Client: The target is the copper chaperone PCu(A)C from a Deltaproteobacteria bacterium.

Target sequence: MVTRLVFHSITTNKNNKENYMFQMKNFIQNVMLISSLLLLSGCTKAVQDPHAEMLQKIHVHGAWVRAVPAVSHISAAYLTLINHGEQEDQLLSVETELAKVVEMHNVKKTDGMMSMFPVPFIPVPARGEQNLKPGSYHIMLINLNQTPRIGEEYKLLLHFKHAGIVKVSAHVKEGQLMKNEMNHGSADSQ

Starting design, a 66-residue minibinder: QKTYSFNIDDDDDLDSAFDGDGEDLDARVFFMAEQLLEMIESGKDKKARKKFRKIIRLFEKRLRRQ

Co-folded model of the target and the binder:
Amino acid sequence: MVTRLVFHSITTNKNNKENYMFQMKNFIQNVMLISSLLLLSGCTKAVQDPHAEMLQKIHVHGAWVRAVPAVSHISAAYLTLINHGEQEDQLLSVETELAKVVEMHNVKKTDGMMSMFPVPFIPVPARGEQNLKPGSYHIMLINLNQTPRIGEEYKLLLHFKHAGIVKVSAHVKEGQLMKNEMNHGSADSQ
Amino acid sequence: QKTYSFNIDDDDDLDSAFDGDGEDLDARVFFMAEQLLEMIESGKDKKARKKFRKIIRLFEKRLRRQ
């Protein structure tokens, strides 16, 4: 008698449905979690809102603005763009309250000639990155509204063709090498 | 849209960079300073150090005239 009751409980259709639904739900959740972890393996940055970060294909790393003397009306911003998407994206424009005019530039070096020229966009390869750094692609800040000082931060609005608007804070960094060269230039005269 | 150029091997190119004024001068000086700093950081180019010091001297001279 006990054997028949146990056998009946095991074979109910309700238990099979609940197990299938539970297994399918866990499978979907596990696939989503594994996919997110695999995509993040190359990009281990602190995530403030993990759900928002998973939806956004473009991540920005290491944004900074060069500190300049008060007599300078120009600076630049530098950063790394990381594209987690399957398509190339393009940085189309940048906005900031720090400058009246913001342009994107690149640098070309040929036989000792160095040229800086404006570009209509900065490409970010699919599943790749683009480094905006001195001597390459960068953001020119022209006709500064104020002198960027070390310890300050300025917001940049980056407009992408596919990702839309990405907001970042850029730290103002000192040109420490420039400071050292001025102090040590005479001593290093050779 | 403007293109700014200079030749690291040509000292006259550096002197002519200070002939203008305003926004063009500021952009040209900034570009040259950034490129020379990059070269110094990357490989200790003696020519780049000399030109960087010359830029600083020319910029200081311009400030004294203001």
């Amino acid at each position: 008698m006990v054997t028949r009751l146990v056998f009946h409980s095991i074979t109910t259709n309700k238990n099979n449905k609940e197990n299938y639904m539970f297994q399918m739900k866990n499978f979907i959740q596990n696939v989503m979690l594994i996919s997110s972890l695999l995509l993040l393996s190359g990009c281990t940055k602190a995530v403030q809102d993990p759900h928002a970060e998973m939806l956004q294909k473009i991540h920005v790393h290491g944004a900074w603005v060069r500190a300049v003397p008060a007599v300078s009306h120009i600076s630049a911003a530098y950063l790394t763009l990381i594209n987690h998407g399957e398509q190339e994206d393009q940085l189309l424009s940048v906005e900031t309250e720090l400058a009246k005019v913001v342009e994107m530039h690149n640098v070309k070096k040929t036989d000792g000639m160095m040229s800086m020229f404006p570009v209509p966009f900065i490409p970010v390869p699919a599943r790749g990155e683009q480094n905006l750094k001195p001597g390459s692609y960068h953001i020119m800040l022209i006709n500064l509204n104020q002198t960027p000082r070390i310890g300050e931060e300025y917001k940049l609005l980056l407009h992408f063709k596919h990702a839309g608007i990405v907001k970042v804070s850029a730290h103002v960094k000192e040109g420490q090498l420039m400071k050292n060269e001025m102090n040590h230039g005479s001593a290093d005269s050779q | 849209q403007k293109t700014y150029s200079f030749n690291i091997d040509d000292d006259d190119d550096l002197d002519s960079a200070f002939d203008g004024d305003g926004e063009d001068l500021d952009a040209r000086v900034f570009f040259m300073a950034e490129q020379l700093l990059e070269m110094i950081e990357s490989g200790k180019d003696k020519k780049a150090r000399k030109k960087f010091r010359k830029i600083i001297r020319l910029f200081e001279k311009r400030l004294r005239r203001q």

How does the design sit on the target?

Consultant: All structures and changes in binding here are computed, and none is confirmed by experiment. The binder's first strand pairs with a target strand, its Y4 and F6 forming backbone hydrogen bonds with target M116 and M114. On binder helix 2, F30 rests against target R66, I74, S75, A76 and M140, while F31 covers target V107, M114, S115 and M116. Binder E34 forms a salt bridge with target R66 and a hydrogen bond with target Y78. The far end of that helix lies by target L177, and helix 3 reaches target V71.

Client: How does L37R do in the first round?

Consultant: Predicted affinity falls. Binder L37, on helix 2, lies against target L177 and M178, and with arginine there the binder has no reliable placement. A charged group may be a poor substitute beside those hydrophobic side chains. The starting design remains the running best.

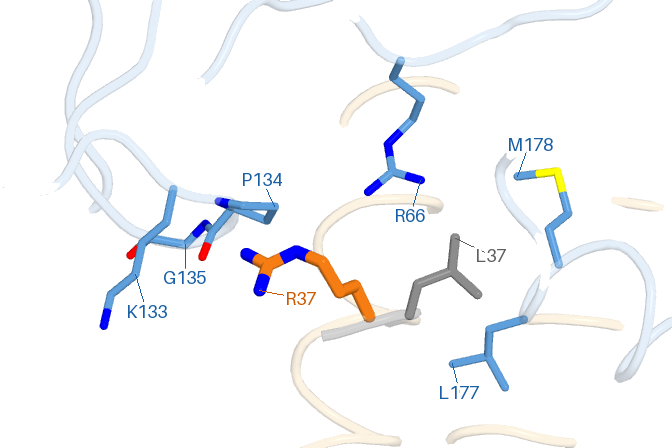
L37R is overlaid on the earlier pose near target R66, L177 and M178, with the old side chain gray, the new one orange and target residues blue. Only one of the repeated predictions is pictured each time, with dashes for its possible hydrogen bonds; some don't hold up in repeat predictions, and the text doesn't count them.

Client: What about T3Y, E23V, D26Y and A27Y together?

Consultant: The calculation strongly disfavors them, and they are dropped. Binder T3, in the opening loop, touches target F117. On helix 2, E23 meets target I142, D26 meets target H73 and I74, and A27 grazes target I74 and M116. The variant finds no dependable binding mode. Neighboring tyrosines might crowd the interface, but no single mutation can be blamed.

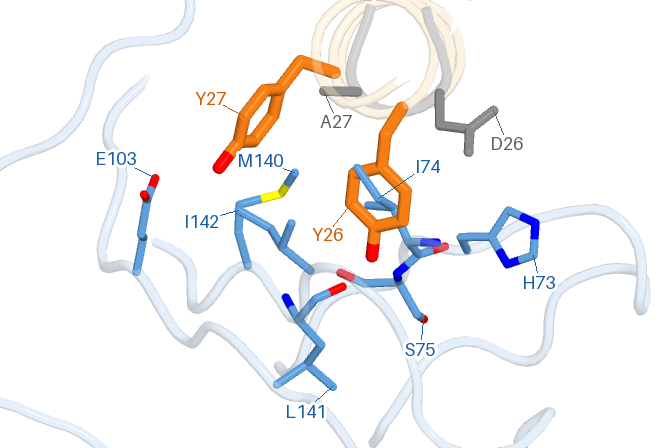
D26Y and A27Y are overlaid on the earlier pose near target H73, I74, M140 and I142.

Client: And D26E paired with L37R?

Consultant: Predicted affinity rises, and the pair becomes the running best. Binder E26 keeps the aspartate's contacts, adds target S72, and hydrogen bonds to target H73 and the backbone of H73 and I74. Its extra methylene probably brings the carboxylate within reach of them. Binder R37 trades the leucine's hydrophobic contacts for a place near the like-charged target R66. Since L37R alone is disfavored, D26E appears to supply the gain.

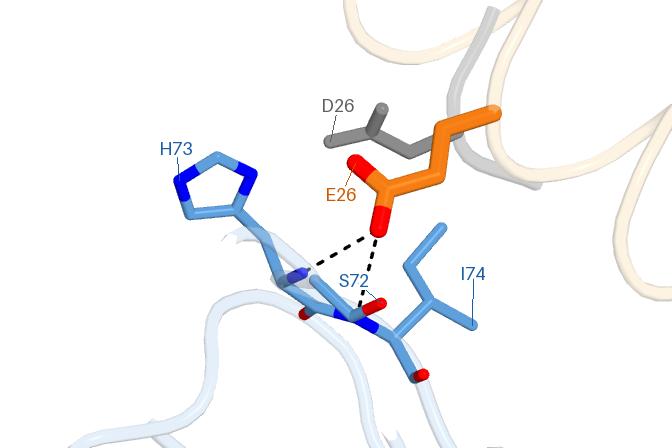
D26E is shown with target S72, H73 and I74.

Client: What happens with F31H and E34L?

Consultant: They are predicted to be very harmful, and neither is kept. Histidine puts a smaller, more polar ring where binder F31 covers target V107, M114 and M116. Leucine cannot make the polar bonds of binder E34 to target R66 and Y78. The complex becomes uncertain, and either loss could be responsible.

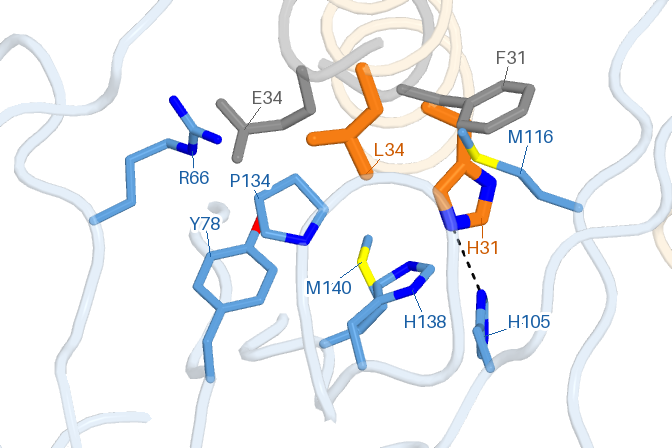
F31H and E34L are shown with target R66, Y78, H105 and M116.

Client: How about E34G by itself?

Consultant: Predicted affinity falls steeply, so E34 stays. Glycine loses the salt bridge to target R66 and the hydrogen bond to target Y78, makes no lasting contact, and the binder shifts. Those bonds probably help position helix 2, though glycine may also weaken the helix itself.

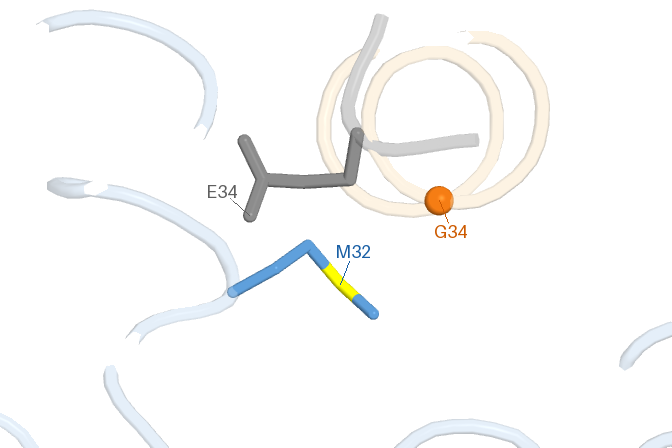
E34G is shown near target M32, with the old binder overlaid on the new pose.

Client: What do A27K and R57E do?

Consultant: They are predicted to be harmless but no real help, and the running best is unchanged. Where alanine hardly reaches the target, binder K27 lies along target I74, M140 and I142 and forms a salt bridge with target E103. However, R57E on helix 3 gives up a salt bridge with target D188, and binder E23 now sits near the like-charged target E103. Gains and losses may cancel.

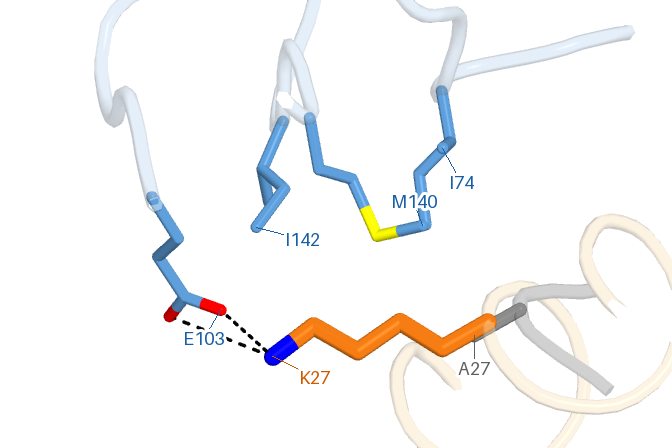
A27K is shown with target I74, E103, M140 and I142.

Client: What does the round with F30V show?

Consultant: The mutation is heavily disfavored by the calculation and is discarded. Binder F30 spans target R66, I74, S75, A76 and M140, whereas the valine variant cannot be placed with confidence. A short, branched side chain presumably leaves much of that surface uncovered.

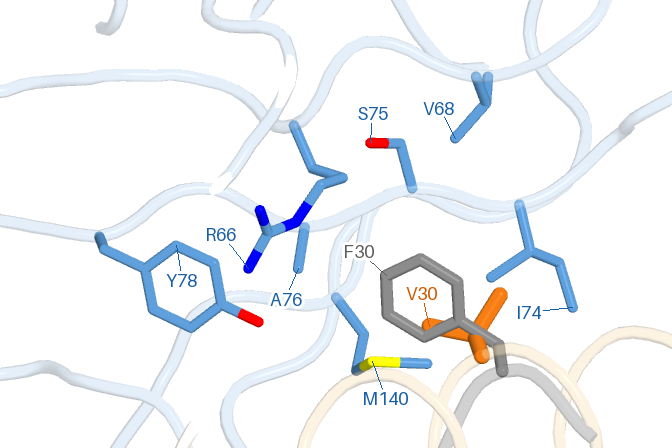
F30V is overlaid on the earlier pose among target R66, I74, A76 and M140.

Client: And F30Y with I40L?

Consultant: Predicted affinity falls sharply, so both are left behind. No trustworthy arrangement of the complex emerges. Binder I40, on helix 2, has no persistent contact in the running best, which puts suspicion on the tyrosine. Its hydroxyl may not fit where F30 nestles against target I74, S75 and A76, although this round does not isolate it.

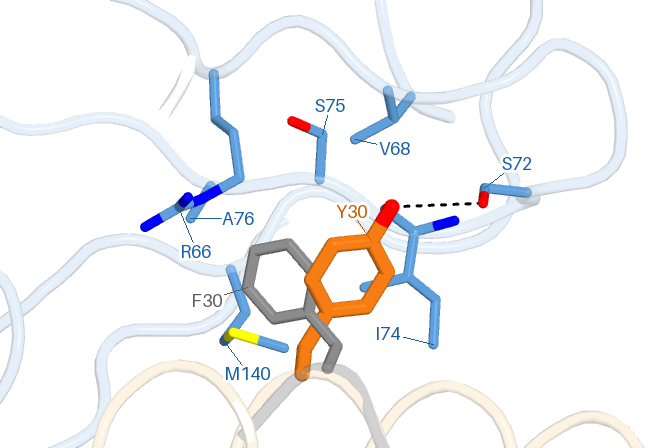
F30Y is shown with target R66, I74, S75 and A76.

Client: What about F6M with F30W?

Consultant: This pair is predicted to be very harmful too, and the running best stands. Binder F6 pairs with and leans on target M114, but the variant has no settled pose to compare. Methionine could in principle keep the backbone bond, and tryptophan may be too bulky for the F30 site, yet either mutation could contribute.

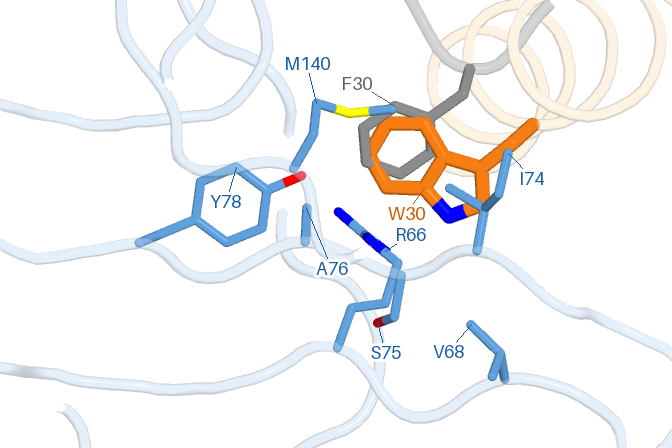
F30W is shown with target R66, I74, Y78 and M140.

Client: How does A27M fare?

Consultant: The calculation favors it, and it joins the running best. Alanine only brushes target I74 and M116, while methionine extends from helix 2 onto target I74, M140 and I142. A flexible, nonpolar chain seems to fill spare room on this hydrophobic patch. Lysine reaches the same residues without a net gain, but it carries a charge and comes with a second mutation.

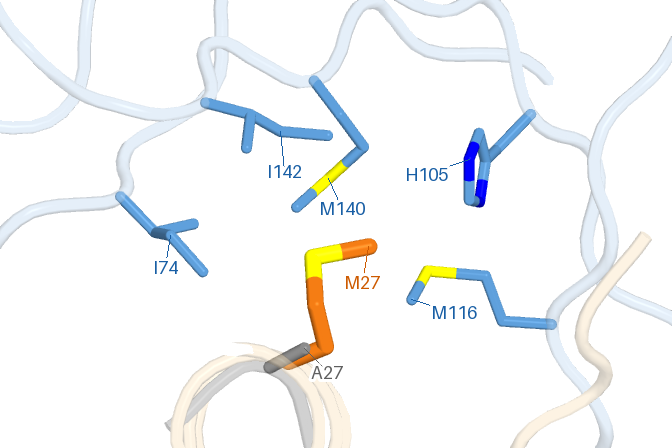
A27M is shown with target I74, M116, M140 and I142.

Client: What comes of I8P, E38L and K47F?

Consultant: Predicted affinity rises, and all three are carried forward. On helix 2, binder L38 touches target P134 as the glutamate does, and a nonpolar side chain plausibly suits that proline ring better. In the loop, binder P8 keeps a faint contact with target G112 and adds one with target M114. Binder position 47, on helix 3, has no stable contact either way. The credit cannot be divided among them.

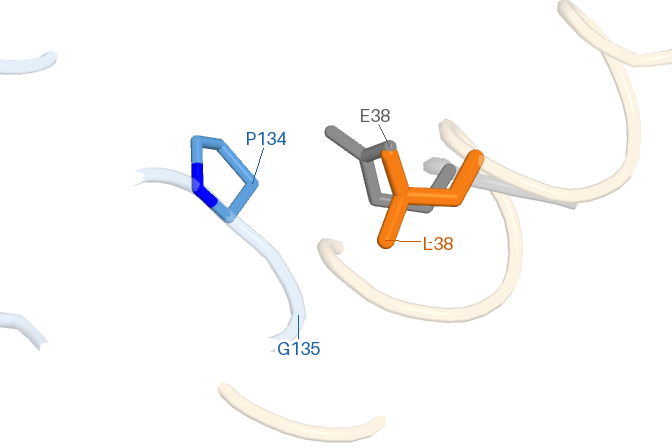
E38L is shown with target P134 and G135.

Client: And G20L with Q35M?

Consultant: The pair is predicted to be helpful and enters the running best. On helix 2, binder M35 keeps the glutamine's contact with target M114 and adds target G135, perhaps because methionine better matches this nonpolar surface. Binder loop position 20 does not engage the target before or after, though an indirect effect is possible.

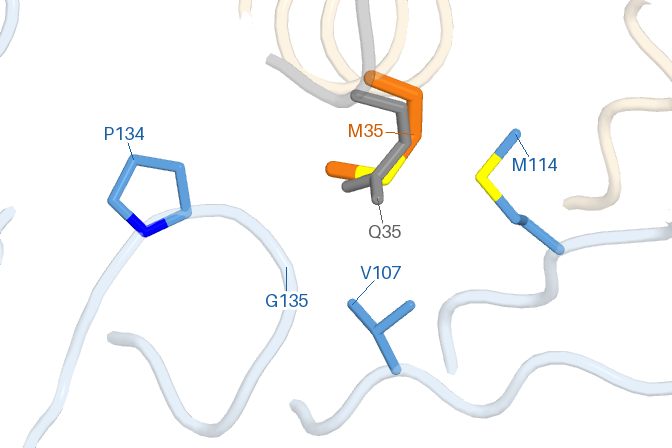
Q35M is shown with target V107, M114, P134 and G135.

Client: What does F52M do?

Consultant: It is disfavored by the calculation, so F52 remains. This helix 3 phenylalanine rests on target M178 and E181. With methionine the pose changes: binder M52 meets target I28, V31 and M32, and binder R37, I40 and E41 lose target L177. The ring may help hold the earlier arrangement together.

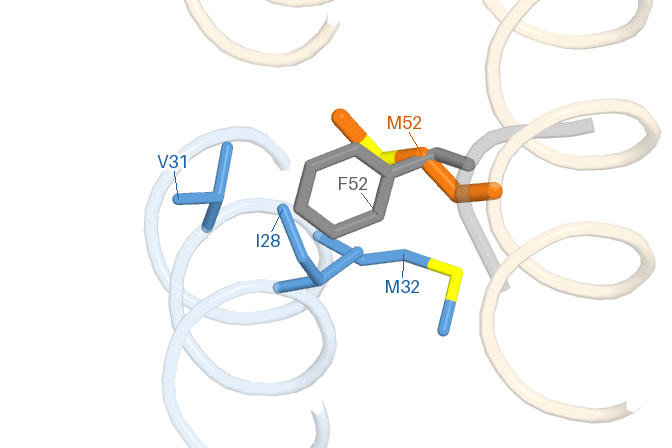
F52M is shown with target I28, V31 and M32, with the old binder overlaid on the new pose.

Client: How about F30M?

Consultant: Predicted affinity falls, and the mutation is not kept. The pose shifts, and binder M30 touches target F27 in place of the site around target I74 and A76. Binder M27 also loses target I142. Hydrophobicity alone seems insufficient here, which suggests that the shape of the phenyl ring matters.

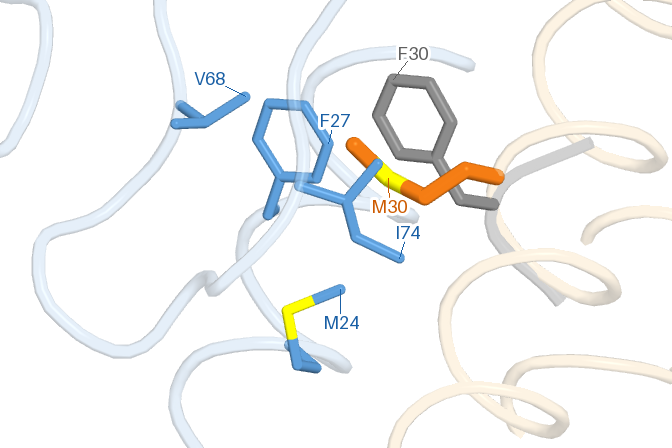
F30M is shown with target M24, F27, V68 and I74, with the old binder overlaid on the new pose.

Client: What is the result for E41Q?

Consultant: Predicted affinity is about level, and the running best stays as it is. Binder E41, on helix 2, rests against target L177, which glutamine only skims. Neither the charge nor that contact appears to count for much.

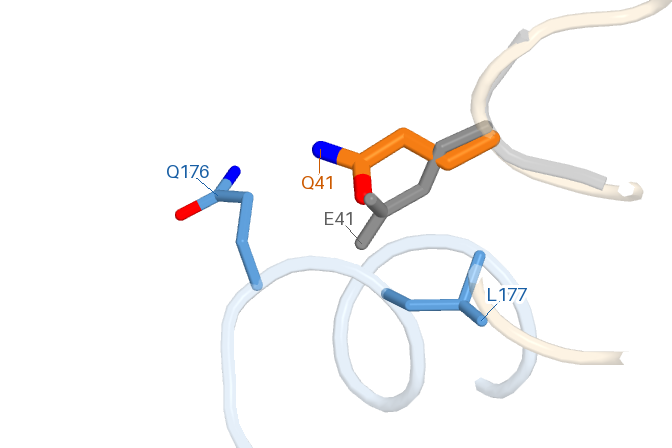
E41Q is shown with target Q176 and L177.

Client: And E23R, M27S and F30P together?

Consultant: The calculation disfavors them by a wide margin, and none is retained. Binder E23 and M27 both meet target I142, while M27 and F30 share target I74 and M140. The variant yields no credible pose. Serine and proline remove much of that hydrophobic bulk, and proline may distort helix 2, but the effects cannot be separated.

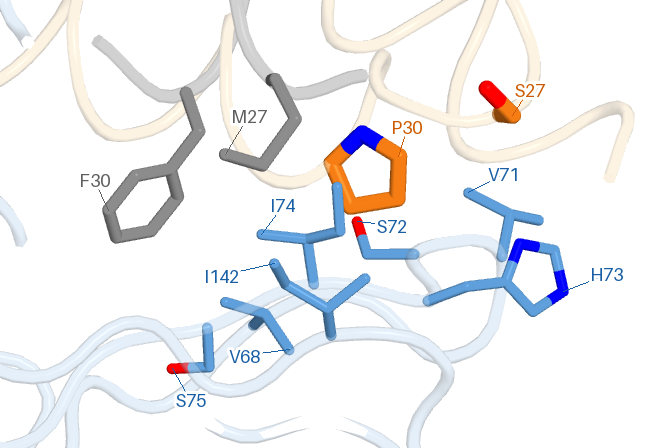
F30P and M27S are overlaid on the earlier pose near target V68, I74, S75 and I142.

Client: What about E41Q, S42A, L63K and R65A?

Consultant: Together they are predicted to be helpful, and they become part of the running best. Binder Q41 lightly touches target L177 and M182. On helix 3, binder K63 meets target V71 as the leucine does, and binder F59 regains its contact there. Binder positions 42 and 65 have no consistent partner before or after. These contacts do not clearly explain the gain.

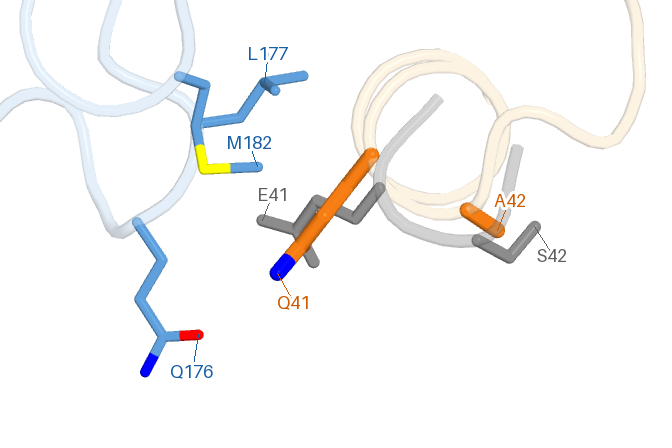
E41Q and S42A are shown with target Q176, L177 and M182.

Client: Which design is best overall?

Consultant: The one from that round, carrying I8P, G20L, D26E, A27M, Q35M, L37R, E38L, E41Q, S42A, K47F, L63K and R65A. The calculation favors it far above the starting design and models its interface with confidence.

Final sequence: QKTYSFNPDDDDDLDSAFDLDGEDLEMRVFFMAEMLRLMIQAGKDKFARKKFRKIIRLFEKRKRAQ

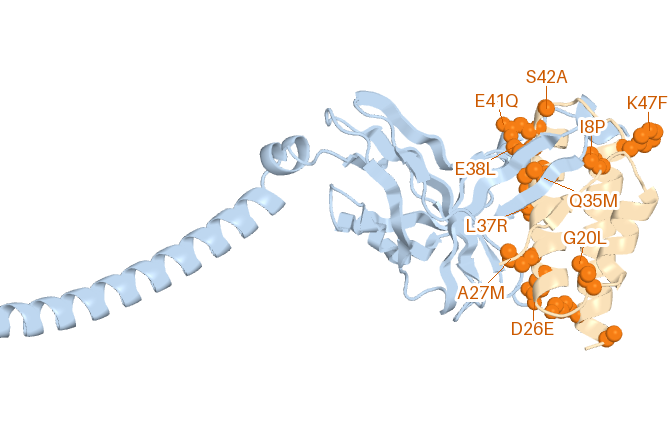
The final complex is shown with the target pale blue, the binder pale orange and side chains that differ from the start as orange spheres.

Client: So what does this target want from a binder?

Consultant: The predictions favor a strand that pairs with target M114 and M116 through binder positions 4 and 6, beside a helix that supplies the main side-chain contacts. On that helix they favor phenylalanine at 30, glutamate at 34 for target R66 and Y78, glutamate at 26 for target H73 and I74, and methionine at 27 for target I74, M140 and I142. Nonpolar side chains at binder 31, 35 and 38 also appear suitable, though that evidence comes from combined mutations.

The predictions argue against replacing binder F30, since every variant that does so is disfavored, whether the substitute is smaller, larger or more polar. They also argue against stripping binder E34 of its polar bonds or exchanging the ring of binder F52 for methionine. Binder R37 is not a feature to copy on its own: it is carried along with D26E, but alone it is predicted to be harmful.